Nanobody design notebook: HicB family antitoxin

Target, a toxin-antitoxin system HicB family antitoxin from the Terrabacteria group: MKLDDALKATYPITIIPAQEGGYVAVFPDLPGLLTQAETLEELMVMAEDAKRGWMEVVSAQGQDIPAPGSGGDVDTYSGKFNLRVPKTLHRDLARRAEREGVSLNQWAVTLLAEGNRAG

Starting nanobody (VHH), numbered sequentially along the chain: EVQLVESGGGLVQPGGSLRLSCAASGFNFRFYIMSWVRQAPGKGLEWVSYIMDLLGLTNYADSVKGRFTISRDNSKNTLYLQMNSLRAEDTASYYCARSPTTFLFRAVWGQGTLVTVSS

Predicted complex (target, then binder):
């Protein structure tokens, strides 16, 4: 989309409360844009400003801005799928999750999110 | 007043190691994404790494992946960059940055610390 059209469009936003305080905002359709703040009120202001800033940067680089829903129809996805991994990788993920103080699932989601954006 | 003060830069031989520090004050350190950005002489800014404490995420530029490690100590309000296997192309001023986002939107910057990698 062109910048002017994207600024008028409605993008869904996901709010994630952090366990020990603070909030994260994610726009599912705008890859690589994460915003955090201490309070929800601060987050909502920052997330809207960040969305605009992100769109301006992408547009200035000559890239099309993803349309709403371009990250897939989130409502059509359960958030669950089956994954089989080698036994050595499973062990390594479990050991790392324990060292990080999170569940295996949380650790795996973190790595998948990072890998998906990086590559 | 938000302040970021980098230290730990210096002259180092190729293959050497250096640890940069960034002392932060005037804000709730835990609730911001912290980044390292560098500028080689006569060149533009290059993002190096960020750390997002609330989701436990770190990310690195491909040019430094596997050699640099970003970390933070929230009890000391200090951000770190461990730089190993240094190369001549790592010569730059290194800046600490605070942002509510992963793309340096509305970043607050430190003054920088110079790293020179030379024989």
């Amino acid at each position: 989309m062109k910048l002017d059209d994207a600024l008028k469009a409605t993008y869904p936003i996901t709010i994630i409360p952090a366990q020990e305080g603070g909030y994260v905002a994610v726009f599912p359709d705008l890859p690589g844009l994460l915003t955090q703040a201490e309070t929800l009120e601060e987050l909502m202001v920052m997330a809207e400003d960040a969305k605009r800033g992100w769109m301006e940067v992408v547009s200035a680089q000559g890239q099309d801005i993803p349309a709403p829903g371009s990250g897939g129809d989130v409502d059509t996805y359960s958030g669950k799928f089956n994954l089989r991994v080698p036994k050595t990788l499973h062990r390594d993920l479990a050991r790392r999750a324990e060292r990080e103080g999170v569940s295996l699932n949380q650790w795996a989601v973190t790595l998948l999110a990072e890998g998906n954006r990086a590559g | 007043e938000v302040q970021l003060v980098e230290s730990g830069g210096g002259l180092v031989q190729p293959g050497g190691s250096l640890r940069l520090s960034c002392a932060a004050s005037g804000f709730n350190f835990r609730f911001y994404i912290m980044s390292w950005v560098r500028q080689a002489p006569g060149k533009g800014l290059e993002w190096v790494s960020y750390i997002m404490d609330l989701l436990g995420l770190t990310n690195y530029a491909d040019s430094v992946k596997g050699r640099f490690t970003i970390s933070r100590d929230n009890s000391k309000n200090t951000l770190y960059l461990q730089m190993n296997s240094l190369r001549a192309e790592d010569t730059a001023s290194y800046y600490c940055a605070r942002s509510p986002t992963t793309f340096l939107f509305r970043a607050v910057w430190g003054q920088g610390t110079l790293v020179t990698v030379s024989s």

All structures, contacts and binding effects below were computed, not measured; they are plausible, but they remain predictions.

1. The first design carried L55→G/T101→E, and its predicted binding was sharply reduced. In the parent, L55 (CDR2) packed against the target's V24 and T101 (CDR3) against the target's T35. With both substitutions the model found no reliable placement for the binder. Glycine has no side chain to cover V24, which probably hurt, but the pair cannot be separated. The parent stayed as it was.

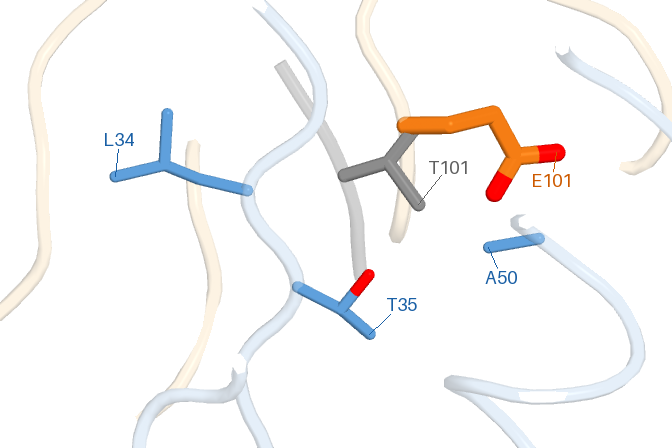
Close-up of T101→E, laid onto the earlier design's pose, near target residues L34, T35 and A50; old side chain gray, new one orange, target blue. Throughout, dashed lines are the polar contacts of just the one model drawn; a bond that most other predictions lack is treated as absent in the text.

2. Y32→N/T101→D left predicted binding essentially unchanged. Y32 (CDR1) had only grazed the target's Q36, whereas N32 made a backbone hydrogen bond to it. D101 kept the contact with the target's T35 and added A50. Nearby, F103 gave up A50 and G53 for G32, while F105 exchanged D49 for W54 and V57. Gains and losses may simply have offset each other. The parent was kept.

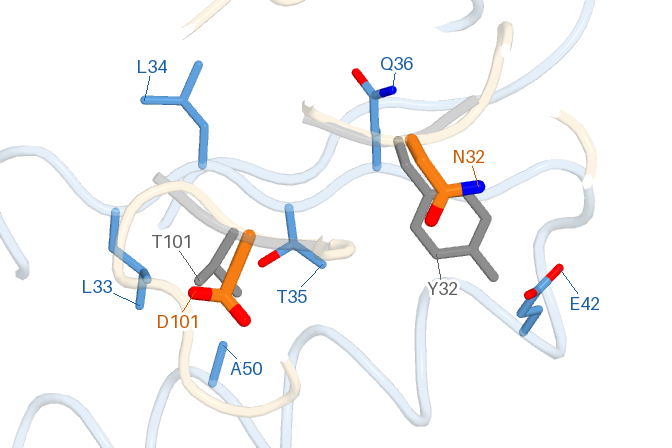
Close-up of Y32→N/T101→D near target residues L33, L34, T35, Q36, E42 and A50.

3. R30→Y was predicted to strengthen binding, and it became the new parent. The R30 side chain (CDR1) had hydrogen-bonded to the backbone of the target's E20 and packed against that residue. Y30 only lightly touched the target's A18, E20, G21 and Q36, though binder F105 gained a contact with M46. On paper this is a loss at position 30, so the contacts do not readily explain the improvement.

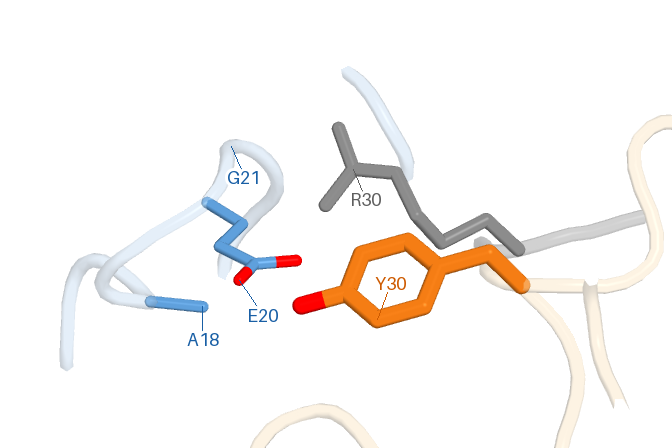
Close-up of R30→Y near target residues A18, E20 and G21.

4. Y32→R/T102→R was strongly disfavored by the calculation. T102 (CDR3) sat against the target's L34, its side chain hydrogen-bonding to the backbone of G32 and L34 and its own backbone pairing with that of L34. Y32 contributed little. No dependable pose was found for the double variant. Arginine is far larger than threonine and charged, so it probably suited this spot poorly, though Y32→R may share the blame. The parent, with Y30, was retained.

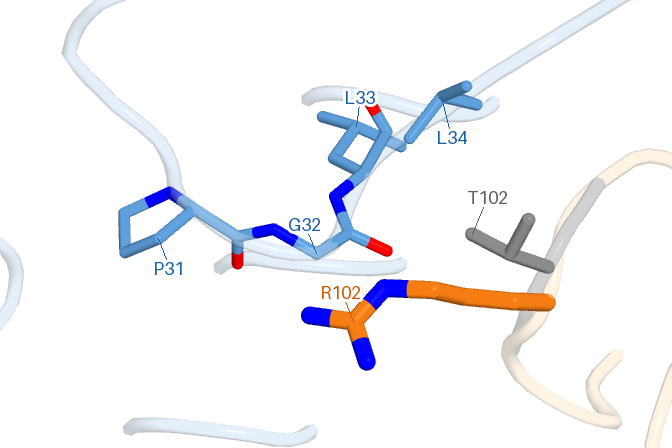
Close-up of T102→R, laid onto the earlier design's pose, near target residues P31, G32, L33 and L34.

5. With N28→D/L55→D, the modelled interaction became much weaker. N28 (CDR1) had merely brushed the target's E38, while L55 packed against the target's I16 and V24. The variant had no trustworthy pose. A charged aspartate is a poor match for two hydrophobic side chains, a likely factor at position 55; D28 would also have placed a negative charge near acidic E38. The parent did not change.

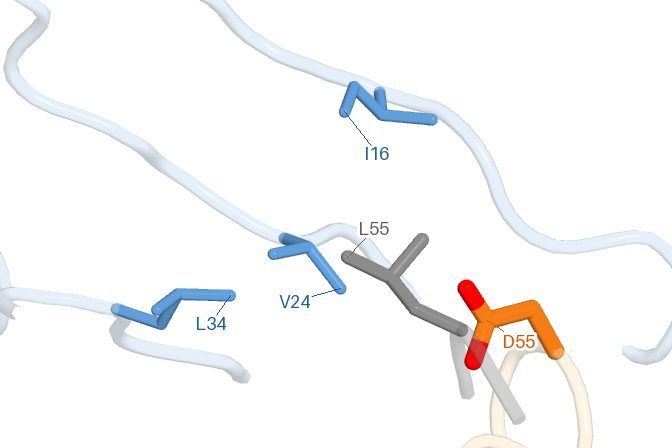
Close-up of L55→D near target residues I16, V24 and L34.

6. F31→K/T102→L was predicted to weaken binding severely. F31 (CDR1) packed against the target's G21, G22 and E38 and made a backbone hydrogen bond to Q36; T102 held the G32 and L34 backbone. The model could not place the variant with confidence. Leucine's side chain cannot form hydrogen bonds, which may have cost the T102 contacts, but the lysine was not tested separately. The parent stood.

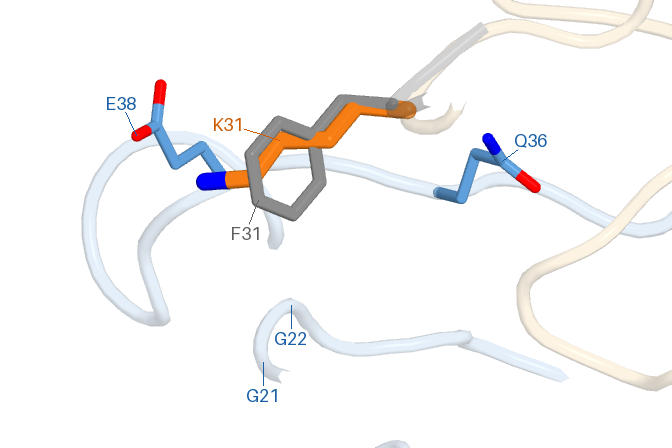
Close-up of F31→K, laid onto the earlier design's pose, near target residues G21, G22, Q36 and E38.

7. N28→G/F31→L was also predicted to destabilize the complex strongly. L31 kept the backbone hydrogen bond to the target's Q36 and the contact with E38, but no longer packed against G21 and G22. G28 lost the light touch on E38, and F105 lost M46. Leucine is smaller than phenylalanine and not aromatic, which may explain the lost glycine contacts; the share due to N28→G is unknown. The parent was unchanged.

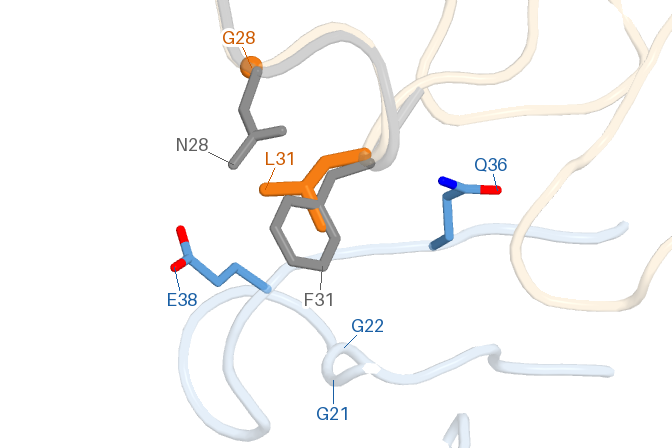
Close-up of N28→G/F31→L near target residues G21, G22, Q36 and E38.

8. P100→V, made alone, gave about the same predicted binding as the parent. V100 (CDR3) preserved both the backbone-to-backbone hydrogen bond with the target's Q36 and the packing against M46. The one recorded loss was F105's contact with M46. Valine is also small and hydrophobic, which probably let it stand in for proline. It was not carried forward.

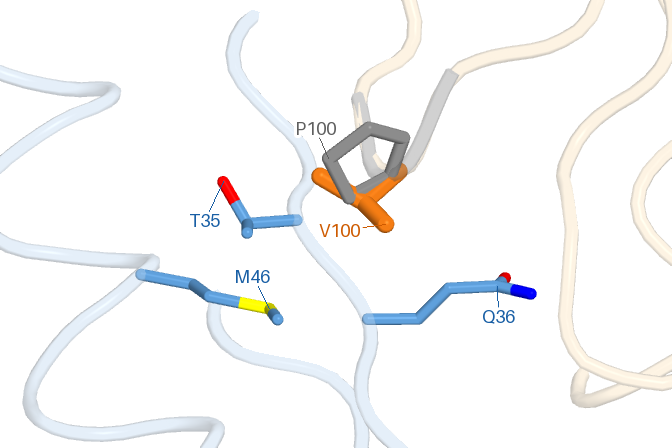
Close-up of P100→V near target residues T35, Q36 and M46.

9. L57→H/R106→Q reduced predicted binding. R106 (CDR3) had formed a salt bridge with the target's D49; Q106 only skimmed M46. H57 (CDR2) touched L34 lightly, as L57 had, and added a faint contact with E114, while L55 lost I16. Glutamine is uncharged and cannot replace the salt bridge, a likely reason for the decline, although both substitutions were present. The parent remained in place.

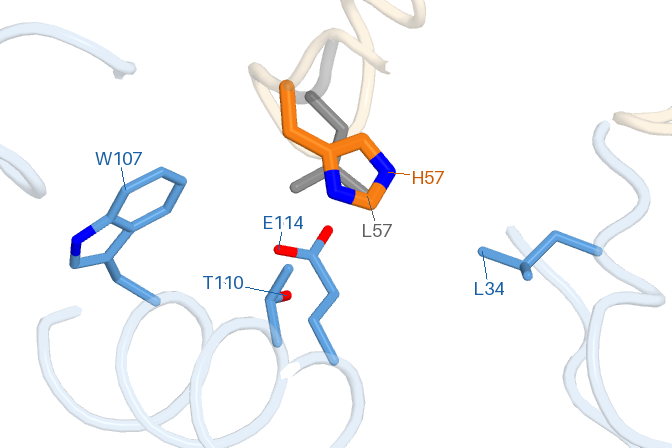
Close-up of L57→H, with the old binder laid onto the new pose, near target residues L34, W107, T110 and E114.

10. L55→Y, a single substitution, was predicted to weaken binding. Y55 retained the contacts with the target's I16 and V24 and even added L34. The contact list therefore does not explain the result; tyrosine's greater bulk or its polar hydroxyl may suit this hydrophobic patch less well than leucine. L55 was kept.

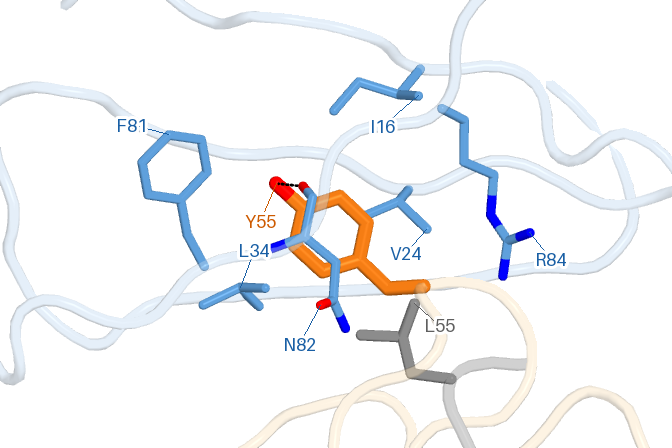
Close-up of L55→Y near target residues I16, V24, L34, F81, N82 and R84.

11. T101→E/T102→S was heavily disfavored by the calculation. The parent's T101 packed against the target's T35, and T102 held the G32 and L34 backbone. No credible pose emerged for the variant. Serine can still hydrogen-bond but lacks threonine's methyl group, so some packing against L34 may have been lost; E101 could equally be responsible. The parent was left alone.

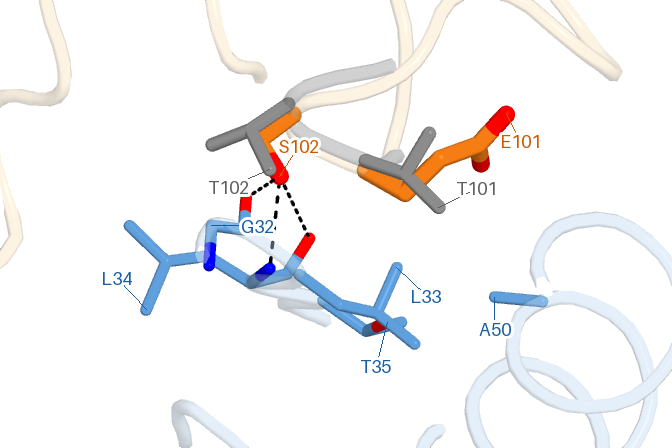
Close-up of T101→E/T102→S near target residues G32, L33, L34, T35 and A50.

12. T101→N/F103→I improved predicted binding and became the new parent, joining Y30. N101 kept the target's T35 and gained A50. I103 (CDR3) still packed against L33 and W54 but dropped A50 and G53, and F105 lost M46 and A50. With more contacts lost than gained, the list does not account for the improvement, nor does it show which substitution mattered.

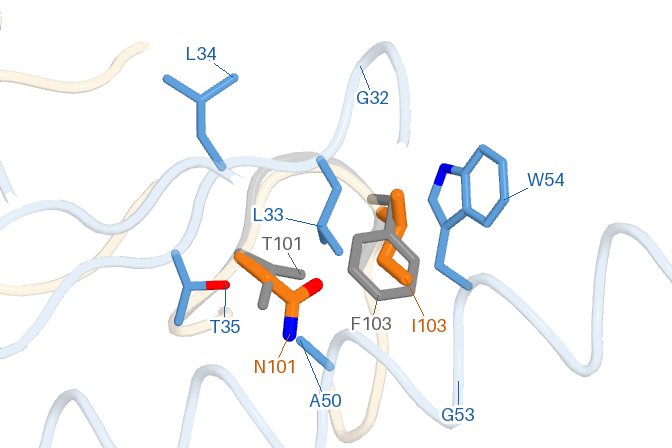
Close-up of T101→N/F103→I, with the old binder laid onto the new pose, near target residues G32, L33, L34, T35, A50, G53 and W54.

13. Y30→M/F105→R was predicted to strengthen binding again, and both substitutions were carried forward. M30 packed against the target's E20 and made a backbone hydrogen bond to Q36, where Y30 had made only light contacts. R105 (CDR3) kept the packing of F105 against D49 and G53 and added salt bridges with D49 and E56. I103 also regained A50 and G53. Positive charge facing two acidic residues is a likely contributor, though the pair was not split.

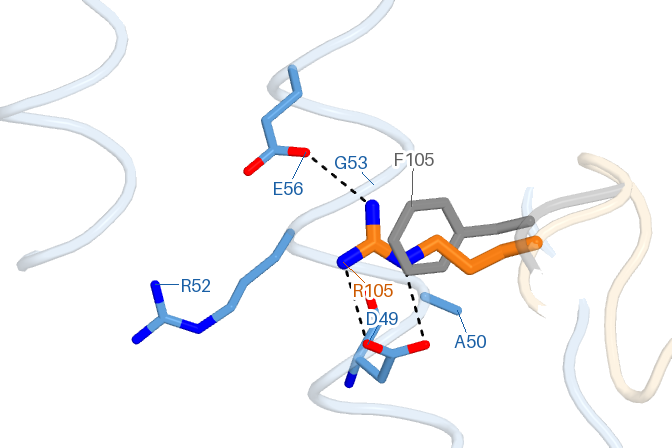
Close-up of F105→R near target residues D49, A50, R52, G53 and E56.

14. R106→A, tested alone, sharply reduced predicted binding. R106 had packed against the target's D49 and formed a salt bridge with it, even with R105 now alongside. The alanine variant had no convincing pose. Alanine is short and uncharged, so loss of the salt bridge is the probable cause. The parent kept R106.

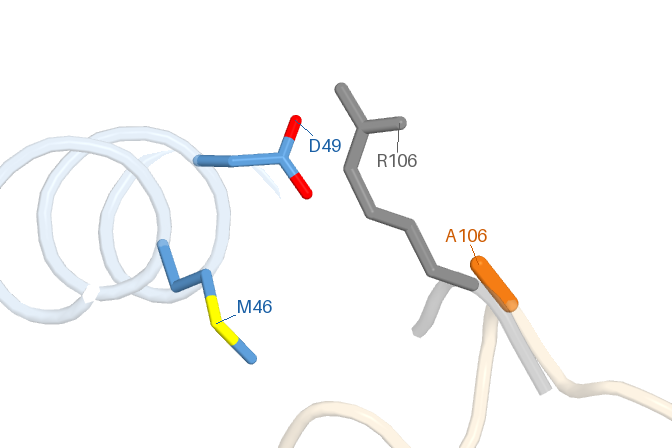
Close-up of R106→A near target residues M46 and D49.

15. I33→S/P100→N was predicted to weaken binding greatly, and the pose shifted. I33 (CDR1) had packed against the target's Q36; S33 just grazed it. N100 kept P100's contacts and added a side-chain hydrogen bond to the Q36 backbone. That gain did not rescue the design. Serine's smaller, polar side chain may be part of the reason, but the contacts explain the size of the drop only partly. The parent was retained.

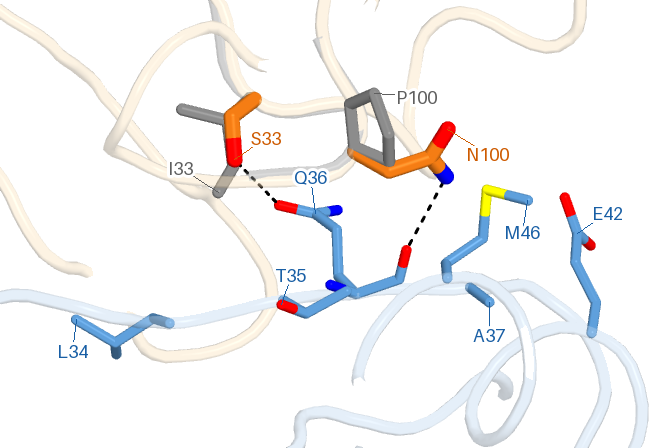
Close-up of I33→S/P100→N near target residues L34, T35, Q36, A37, E42 and M46.

16. For T102→I/R105→F, the modelled interaction was far weaker. T102 held the G32 and L34 backbone, and R105 bridged to the target's D49 and E56. No firm pose was obtained. Neither new side chain can form the polar interactions of the one it replaced, a plausible reason for the decline, though the two effects are not separable. Both parent residues stayed.

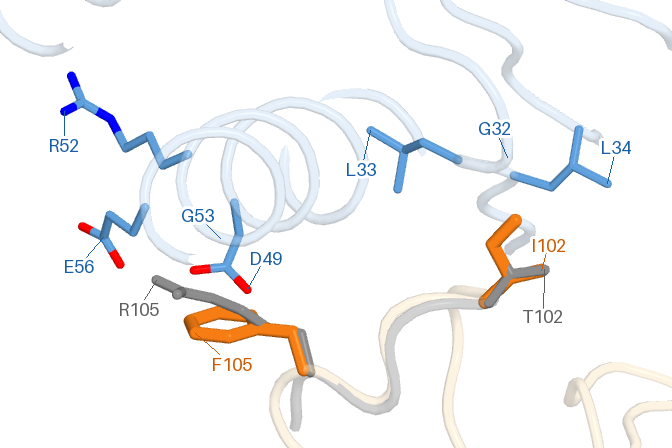
Close-up of T102→I/R105→F, laid onto the earlier design's pose, near target residues G32, L33, L34, D49, R52, G53 and E56.

17. T102→H/R106→K was predicted to destabilize the complex severely. H102 kept a side-chain hydrogen bond to the G32 backbone but lost every contact with the target's L34, packing against L33 instead. K106 still packed against D49, without the salt bridge. Y32 gained a backbone hydrogen bond to Q36. Histidine's larger ring may have displaced the L34 contacts, but K106 could also have contributed. The parent was not replaced.

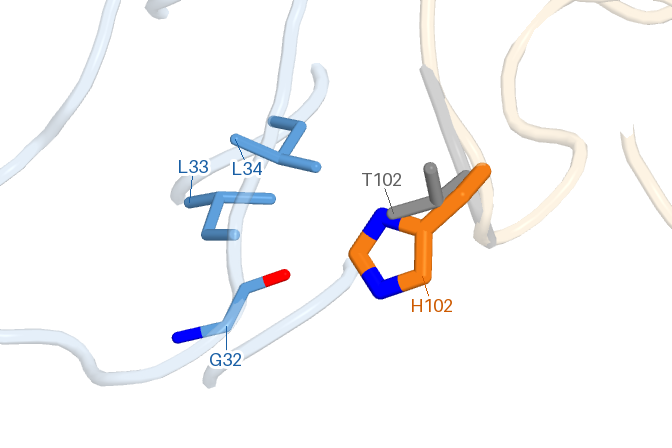
Close-up of T102→H, with the old binder laid onto the new pose, near target residues G32, L33 and L34.

18. M52→H/R105→L brought a large drop in predicted binding. H52 (CDR2) kept the target's V24 and L34 and exchanged packing against Q36 for a hydrogen bond to it. L105 retained only D49 and lost both salt bridges; R106 no longer packed against D49, and binder D53 came near the like-charged E20. Leucine's lack of charge probably mattered, with any cost of H52 unresolved. The parent stood.

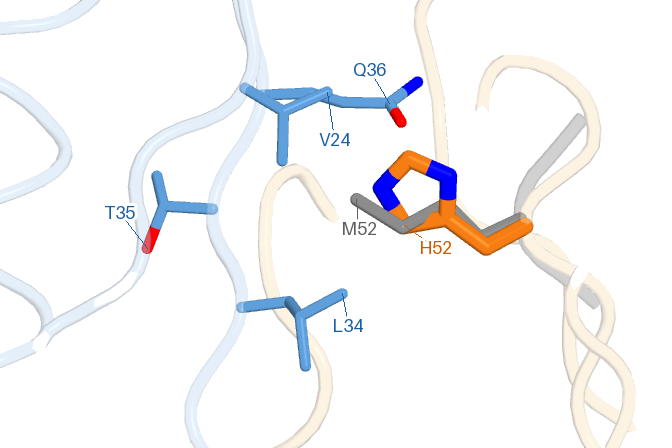
Close-up of M52→H near target residues V24, L34, T35 and Q36.

The best design overall was therefore the one from paragraph 13, with R30→M/T101→N/F103→I/F105→R relative to the start and far stronger predicted binding: EVQLVESGGGLVQPGGSLRLSCAASGFNFMFYIMSWVRQAPGKGLEWVSYIMDLLGLTNYADSVKGRFTISRDNSKNTLYLQMNSLRAEDTASYYCARSPNTILRRAVWGQGTLVTVSS

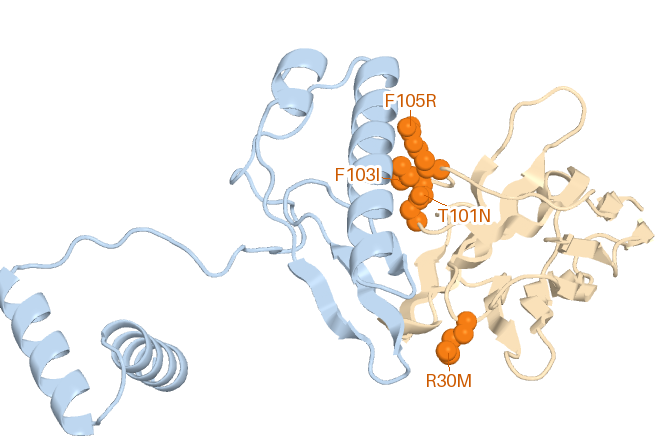
The whole final complex, target pale blue and binder pale orange, with the side chains that differ from the start shown as orange spheres.

What this target wants, according to the predictions, is a binder that joins a hydrophobic CDR2 to a polar and positively charged CDR3. The clearest single-substitution evidence favors arginine at 106, facing D49, and leucine at 55, against V24. Arginine at 105, near D49 and E56, is also favored, though it was only ever changed alongside another residue. Threonine at 102 suits the G32 and L34 backbone: arginine, leucine, serine, isoleucine and histidine all coincided with large losses, always in pairs. Phenylalanine at 31, isoleucine at 33 and methionine at 52 look worth keeping, on similarly paired evidence.

Other positions are more forgiving. Valine replaced proline at 100 without a predicted cost. At 101, asparagine and aspartate appeared in designs that held or improved, while glutamate appeared only in poor ones, so a short polar side chain seems safer. At 30, tyrosine improved on arginine, and methionine came with a further gain; isoleucine at 103 also arrived in an improved pair. The predictions advise against removing positive charge near D49, placing charge or extra bulk at 55, or disturbing T102.